Designing a minibinder against protein S100

The target is protein S100 from Neognathae, with this sequence: MSTPLEDAMNTLIRIFHHYSGKEGDRYKLSKAELKELLASELTDFLSGQNDPLLVDKIMKDLDSNKDNEVDFNEFMTLVAALTVACNDFFEEQLKEEGF

The starting minibinder has this sequence: SNSLVDAAREILRQVKIDIERRESGKVIRSKIFGILLLVVLALRLGVSEEDRREIREILEELIDVLKEYLKREDSKRIRRAYRAIKRFYERYFN

The two are predicted to dock like this:
Amino acid sequence: MSTPLEDAMNTLIRIFHHYSGKEGDRYKLSKAELKELLASELTDFLSGQNDPLLVDKIMKDLDSNKDNEVDFNEFMTLVAALTVACNDFFEEQLKEEGF
Amino acid sequence: SNSLVDAAREILRQVKIDIERRESGKVIRSKIFGILLLVVLALRLGVSEEDRREIREILEELIDVLKEYLKREDSKRIRRAYRAIKRFYERYFN
């Protein structure tokens, strides 16, 4: 039986490959696949964002080799930024609850 | 210019407008989170000294805007966001 941390890591890997395996290079995310992943898996994050080109802007800077695709390492950079931003917002709540 | 930094400044402009128009705290907080996400992502991807200075200015302006907002609105939601931004700024730019 896997630990919760191992489950979380396996879930990230599985989600990435679910979307990257749909078309094109099955081990990289196209812009369309990244948009679909964000819209399906990170709905709370995108709530309140009004820029229809936000994903395009994220992909432009995330796509370090300029092939218009995002590999797993670049995806994990985005996940890390999201997780850090979420954690920073929750630290004040945790302090108030005694953690 | 860095497109993530440009997007963060645009969202900051929207926050200022939202505050003037008395938009809900939920909408404002969501935009504050968006600014932090874009800043964190930009810094992790690597930025020029010019973009790093722009990020610093964006966060300083946001802190000032939220401090003024909290003088007239007793919002727990926005106070938490303000403290999160301020702590990130102090930790990163100190």
């Amino acid at each position: 039986m896997s630990t919760p941390l191992e489950d979380a890591m396996n879930t990230l890997i599985r989600i990435f490959h679910h979307y990257s395996g749909k078309e094109g290079d099955r081990y990289k995310l196209s812009k369309a696949e990244l948009k679909e992943l964000l819209a399906s898996e990170l709905t709370d994050f995108l709530s309140g964002q009004n820029d229809p080109l936000l994903v395009d802007k994220i992909m432009k800077d995330l796509d370090s080799n300029k092939d218009n695709e995002v590999d797993f390492n670049e995806f994990m950079t985005l996940v890390a930024a999201l997780t850090v931003a979420c954690n920073d917002f929750f630290e004040e709540q945790l302090k108030e609850e005694g953690f | 210019s860095n497109s993530l930094v440009d997007a963060a400044r645009e969202i900051l402009r929207q926050v200022k407008i939202d505050i003037e128009r008395r938009e809900s705290g939920k909408v404002i907080r969501s935009k504050i989170f968006g600014i932090l996400l874009l800043v964190v992502l930009a810094l992790r991807l690597g930025v020029s000294e010019e973009d790093r200075r722009e990020i610093r200015e964006i966060l300083e302006e946001l802190i000032d805007v939220l401090k003024e907002y909290l003088k007239r609105e007793d919002s727990k939601r926005i106070r938490r966001a303000y403290r999160a931004i301020k702590r990130f700024y102090e930790r990163y730019f100190n």

All structures and binding outcomes here are computed predictions, and none has been measured.

Step 1 mutates the binder from L to F at position 37, in helix 2. The predicted affinity is an improvement over the starting design. The leucine rests against target A81 and L82, and the phenylalanine keeps both while reaching target I58 and L78, although binder L41 loses its own contact with I58. The larger ring probably fills this hydrophobic patch more completely. The variant becomes the incumbent, the best design so far and the one on which the next mutation is made.

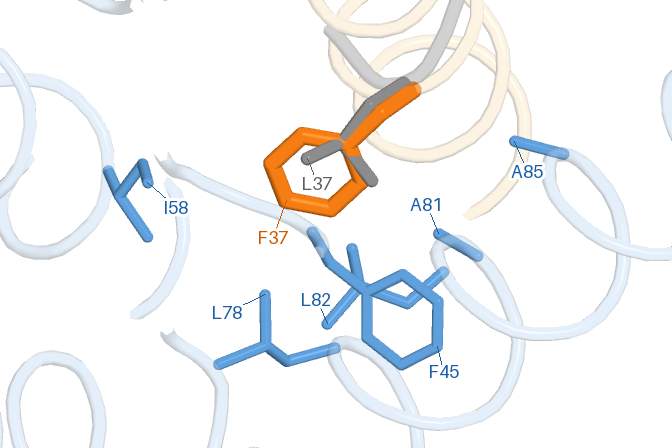
L to F at position 37, with the old side chain in gray, the new one in orange, and target residues including I58, L78, A81 and L82 in blue. In every panel, a dashed line is a polar contact in that particular model; the text goes by what most predictions agree on, which may be fewer bonds.

Step 2 changes R to F at position 44, in helix 2. Per the model, binding moves sharply downward from the incumbent. The arginine lies against target A80 and A81, whereas the phenylalanine meets target V70, E74 and L78 in a shifted pose. Binder S3 and L4 lose hydrogen bonds to target K57 and D61, respectively. The cost may come from this repositioning more than from the ring itself. The mutation is dropped.

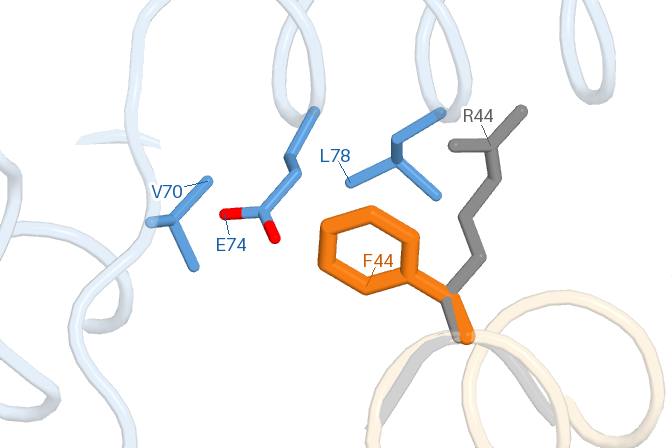
R to F at position 44, with the old binder laid onto the new pose, beside target V70, E74 and L78.

Step 3 combines G to L at position 34, in helix 2, with A to V at position 84, in helix 4. As a result, predicted affinity increases greatly. The glycine only grazes target Q49, while the leucine settles against target F45 and Q49. The valine keeps the alanine's contact with target F89 and adds D88 and E92. Nearby, binder S30 loses its hydrogen bonds to the target, and binder K31 gains one to the backbone of target G48. Both mutations plausibly fill space that small residues leave empty, but their contributions cannot be separated. Both are carried forward.

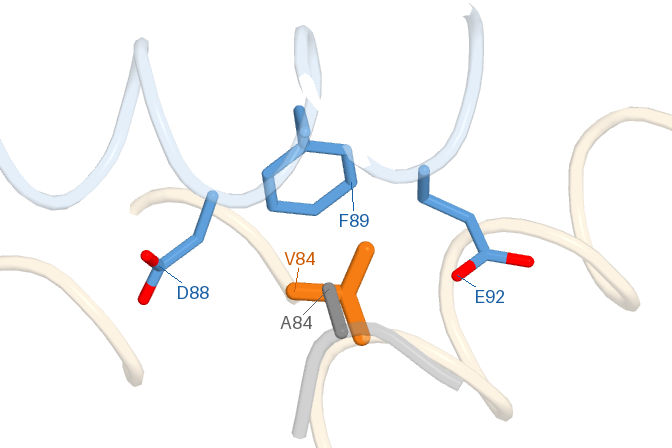
A to V at position 84, with target D88, F89 and E92.

Step 4 changes V to P at position 84. According to the prediction, this variant binds worse than the incumbent. The proline still touches target F89 but gives up D88 and E92. It also lacks the backbone amide hydrogen that a helix uses for hydrogen bonding, so strain in helix 4 may add to the lost packing. The valine stays.

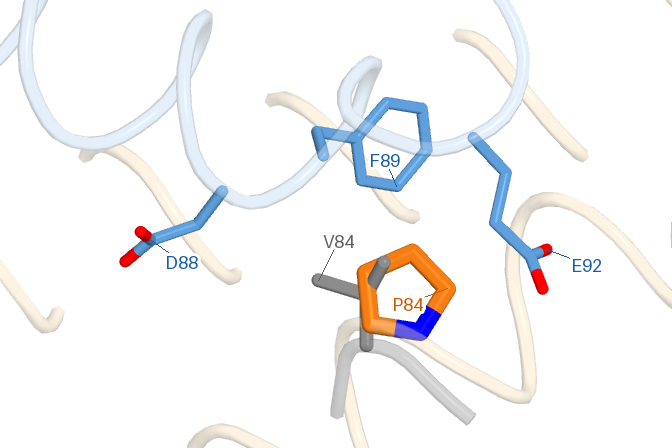
V to P at position 84, with target D88, F89 and E92.

Step 5 pairs L to W at position 41, in helix 2, with R to W at position 87, in helix 4. The computed affinity shows a steep decline from the incumbent. Beforehand, the leucine sits against target T77 and A81, and the arginine forms a salt bridge with target E92. The variant cannot be placed reliably on the target, so its contacts are unknown. Crowding at 41 and loss of the charge pair at 87 are both possible causes. Neither mutation is kept.

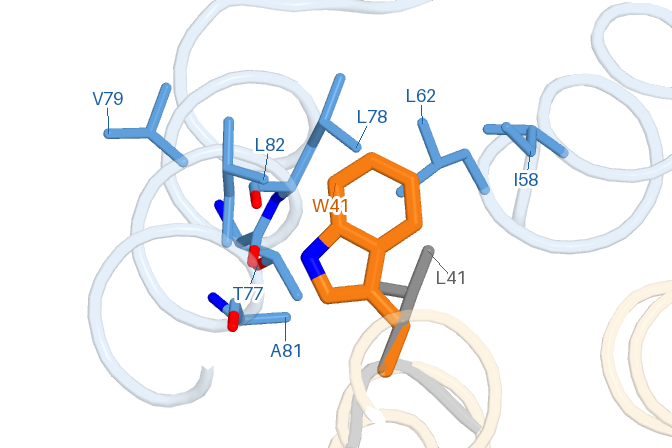
L to W at position 41, with the variant laid onto the earlier design's pose, near target I58, L62, T77, L78 and A81.

Step 6 makes L to F at position 4, in helix 1, and F to R at position 33, in helix 2. Modelled binding moves downward relative to the incumbent. Binder F4 adds target L62 to its neighbours I58 and D61, but the backbone hydrogen bond to D61 disappears. Binder R33 forms a salt bridge with target D44 and retains F45 and F89, while losing L82, A85 and C86. A charge pair may be poor compensation for that largely nonpolar packing, though position 4 could also contribute. The incumbent stands.

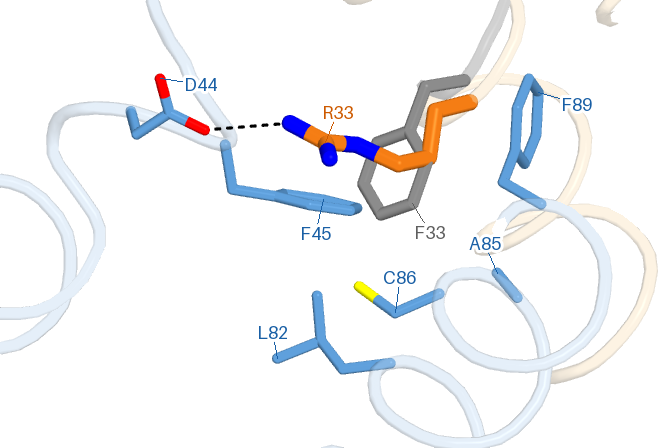
F to R at position 33, with target D44, F45, L82, A85, C86 and F89.

Step 7 tries R to F at position 44 again, now on the incumbent that carries L34 and V84. Predicted affinity holds. Where the arginine touches target A81, the ring spreads over A80, A81 and V84, with no evident benefit, and it is not adopted. The contrast with step 2 shows that the same mutation can fare differently as the rest of the binder changes.

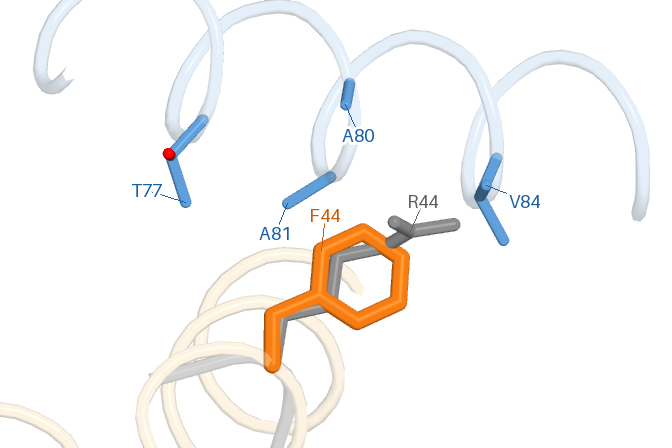
R to F at position 44, with target T77, A80, A81 and V84.

Step 8 combines F to L at position 37 with V to S at position 40, both in helix 2. The variant is predicted to bind worse than the incumbent. The leucine keeps target A81 and L82 but no longer reaches F45 or L78. The valine rests on target A81 and V84, whereas the small, polar serine scarcely meets A81. Both mutations remove nonpolar surface, which probably explains the decline and agrees with step 1. Both are discarded.

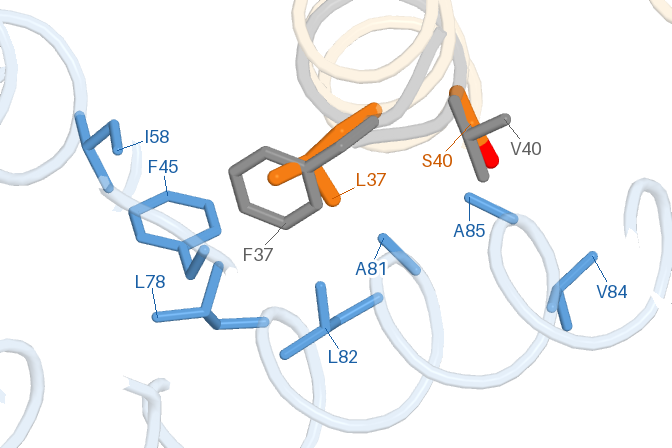
F to L at position 37 and V to S at position 40, with target F45, L78, A81, L82 and V84.

Step 9 makes L to Y at position 34 and V to I at position 84. The prediction is a large decline in affinity from the incumbent. The tyrosine forms hydrogen bonds to the backbone of target F45, G48 and Q49, and the isoleucine touches the same residues as the valine. Elsewhere, binder A7, E10 and K31 lose interactions with target K57, D51 and G48, respectively. Extra bulk at either position may unsettle the fit, and the new hydrogen bonds do not rescue it. The incumbent is unchanged.

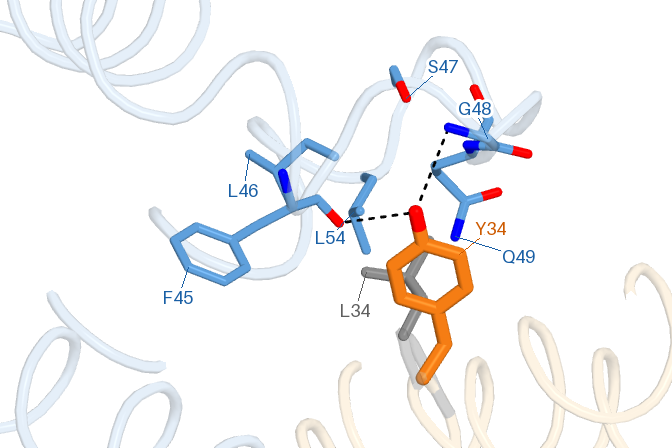
L to Y at position 34, with target F45, L46, G48 and Q49.

Step 10 pairs E to M at position 10, in helix 1, with L to Y at position 45, in helix 2. In the model, binding moves below that of the incumbent. The methionine loses the glutamate's contact with target D51 and only brushes K57. The tyrosine keeps the leucine's contacts with target L62 and T77 but loses D61. Each site gives up contact, so either could be responsible. Neither mutation goes forward.

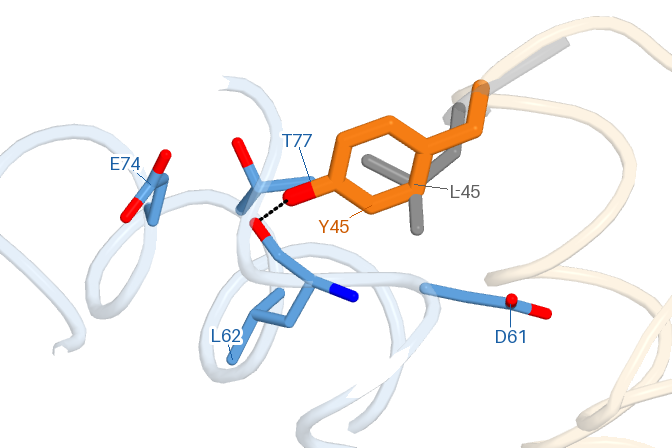
L to Y at position 45, with target D61, L62, E74 and T77.

Step 11 changes Q to H at position 14, in helix 1, and K to Q at position 31, in helix 2. With these mutations, expected affinity stays about level. The histidine loses the hydrogen bond to the backbone of target N50 and finds no lasting partner. Binder Q31 preserves the lysine's hydrogen bond to the backbone of target G48. This suggests that the N50 contact is dispensable and that position 31 need not be charged. The incumbent remains.

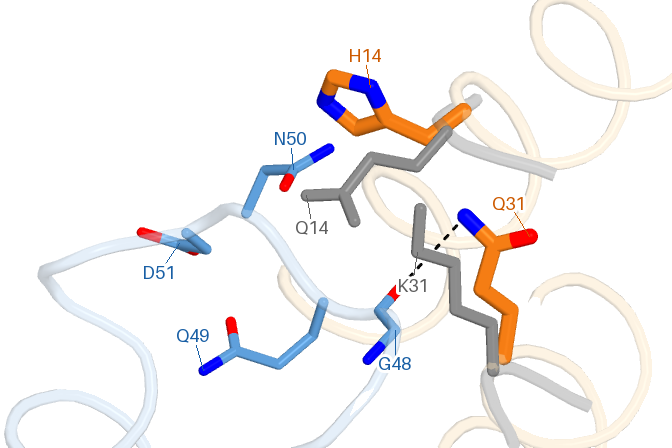
K to Q at position 31 and Q to H at position 14, with target G48, Q49, N50 and D51.

Step 12 combines L to F at position 34 with L to A at position 41. According to the prediction, the variant binds far worse than the incumbent. The phenylalanine adds target L46 and L54 to F45 and Q49, while binder K31 loses its interactions with target G48 and Q49. The alanine lets go of target T77 and hardly reaches A81. A gap at 41, crowding at 34, or both could account for the result. Both leucines are retained.

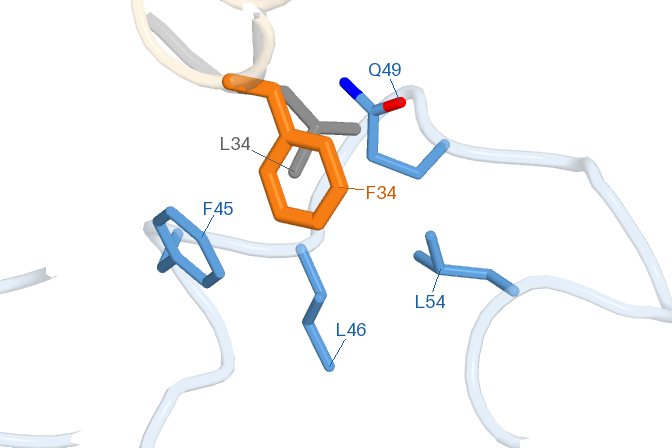
L to F at position 34, with target F45, L46, Q49 and L54.

Step 13 makes L to M at position 4 and R to L at position 80, the latter in helix 4. Computed affinity shows no real departure from the incumbent. Binder M4 keeps the backbone hydrogen bond to target D61 but loses I58. Binder L80 gives up the salt bridge with target E96, keeps E92 and Q93, and gains F89. The gains may offset the losses, or these contacts may matter little. The pair is not adopted.

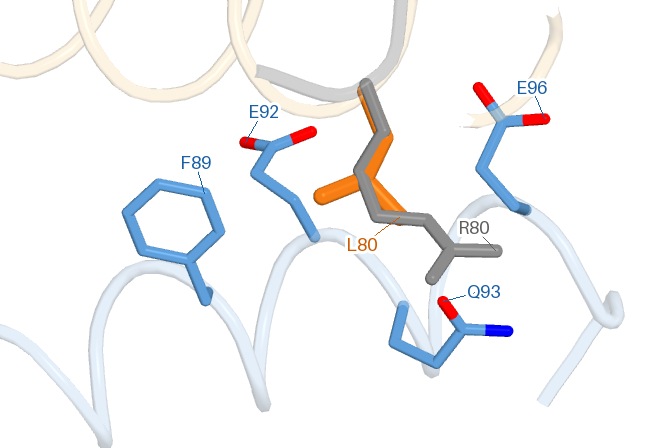
R to L at position 80, with target F89, E92, Q93 and E96.

Step 14 pairs F to L at position 33 with V to Y at position 40. Per the model, binding moves upward from the incumbent. The leucine loses target L82 but still meets F45, A85, C86 and F89. The tyrosine keeps target A81 and V84, extends to A85 and D88, and forms a hydrogen bond with D88, while binder R91 loses its salt bridge to that residue. Tyrosine seems suited to this spot, where its ring can cover nonpolar surface and its hydroxyl can reach an acidic edge, but neither mutation is tested alone. Both enter the new incumbent.

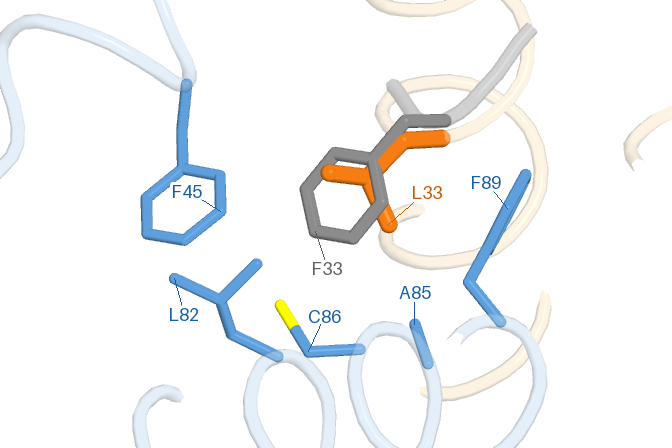
F to L at position 33, with target F45, L82, A85, C86 and F89.

Step 15 changes A to K at position 7, in helix 1, and R to K at position 29, in helix 2. As a result, predicted affinity decreases. Binder K7 keeps the alanine's contact with target K57, adds L54 and forms a salt bridge with D51. Position 29 touches target F89 either way. However, binder E10 stops resting on target D51 while staying near its like charge, and binder Q14 loses its hydrogen bond to target N50. These disturbances may outweigh the new salt bridge. The mutations are dropped.

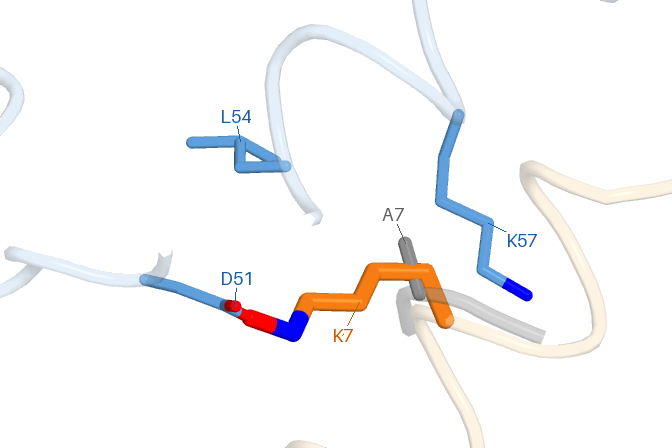
A to K at position 7, with target D51, L54 and K57.

Step 16 changes E to R at position 10. The variant is predicted to bind about as well as the incumbent. The arginine turns the contact with target D51 into a salt bridge, but it also brings a positive charge close to target K57. Attraction and repulsion may roughly cancel. The glutamate stays.

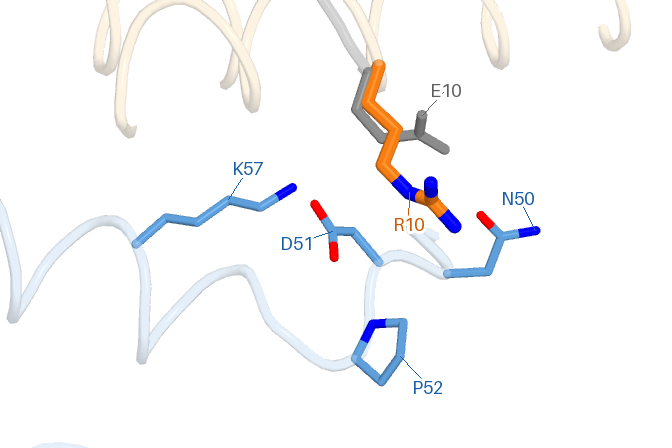
E to R at position 10, with target N50, D51, P52 and K57.

Step 17 changes N to R at position 2, in the loop at the binder's N terminus. Predicted affinity shows essentially no change from the incumbent. The asparagine makes only glancing contact with target D61, whereas binder R2 and its neighbour S1 form backbone hydrogen bonds to it. Bonds at a chain end, which is often mobile and exposed to water, may add little. The mutation is not kept.

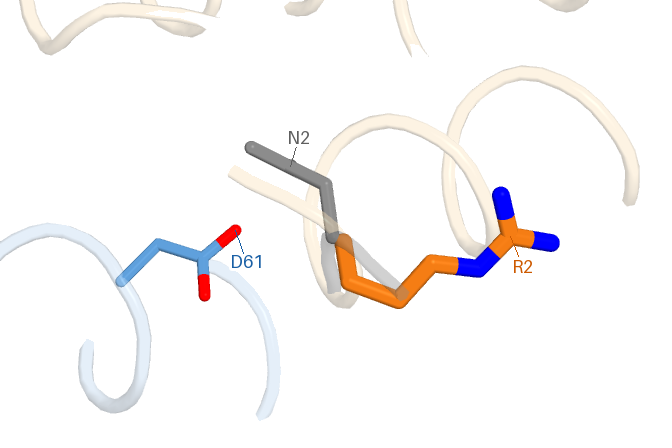
N to R at position 2, with target D61.

The best design overall is the incumbent from step 14. It carries F to L at position 33, G to L at 34, L to F at 37, V to Y at 40 and A to V at 84. It is predicted to bind far better than the starting design, and its interface is modelled with confidence.

Its sequence is: SNSLVDAAREILRQVKIDIERRESGKVIRSKILLILFLVYLALRLGVSEEDRREIREILEELIDVLKEYLKREDSKRIRRAYRVIKRFYERYFN

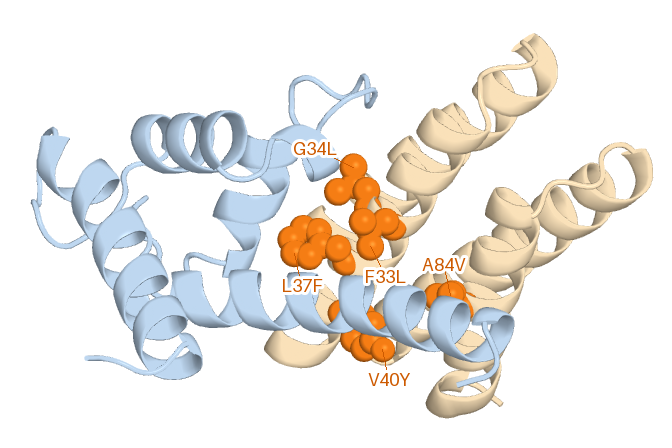
The final complex, with the target in pale blue, the binder in pale orange, and the side chains that differ from the start as orange spheres.

The predictions favor a binder whose helix 2 lays well-fitted hydrophobic side chains across target F45, L54 and the stretch from T77 to F89. On the binder, that means leucine or phenylalanine at 33, leucine at 34, phenylalanine at 37, leucine at 41, and a tyrosine at 40 that can also form a hydrogen bond with target D88. Helix 4 supports them with a compact valine at 84, against target F89. Only the preferences at 37 and 84 have support from single mutations, and the others are inferred from pairs.

The predictions argue against proline at 84. Less certainly, because the mutations come in pairs, they also argue against arginine at 33, aromatic rings at 34, serine at 40, and a much larger or smaller residue at 41. Binder positions 2, 14, 31 and 80 accept the substitutions tried, and new salt bridges from 7, 10 or 33 come with no predicted gain. What this target appears to want most is nonpolar packing of a well-matched size.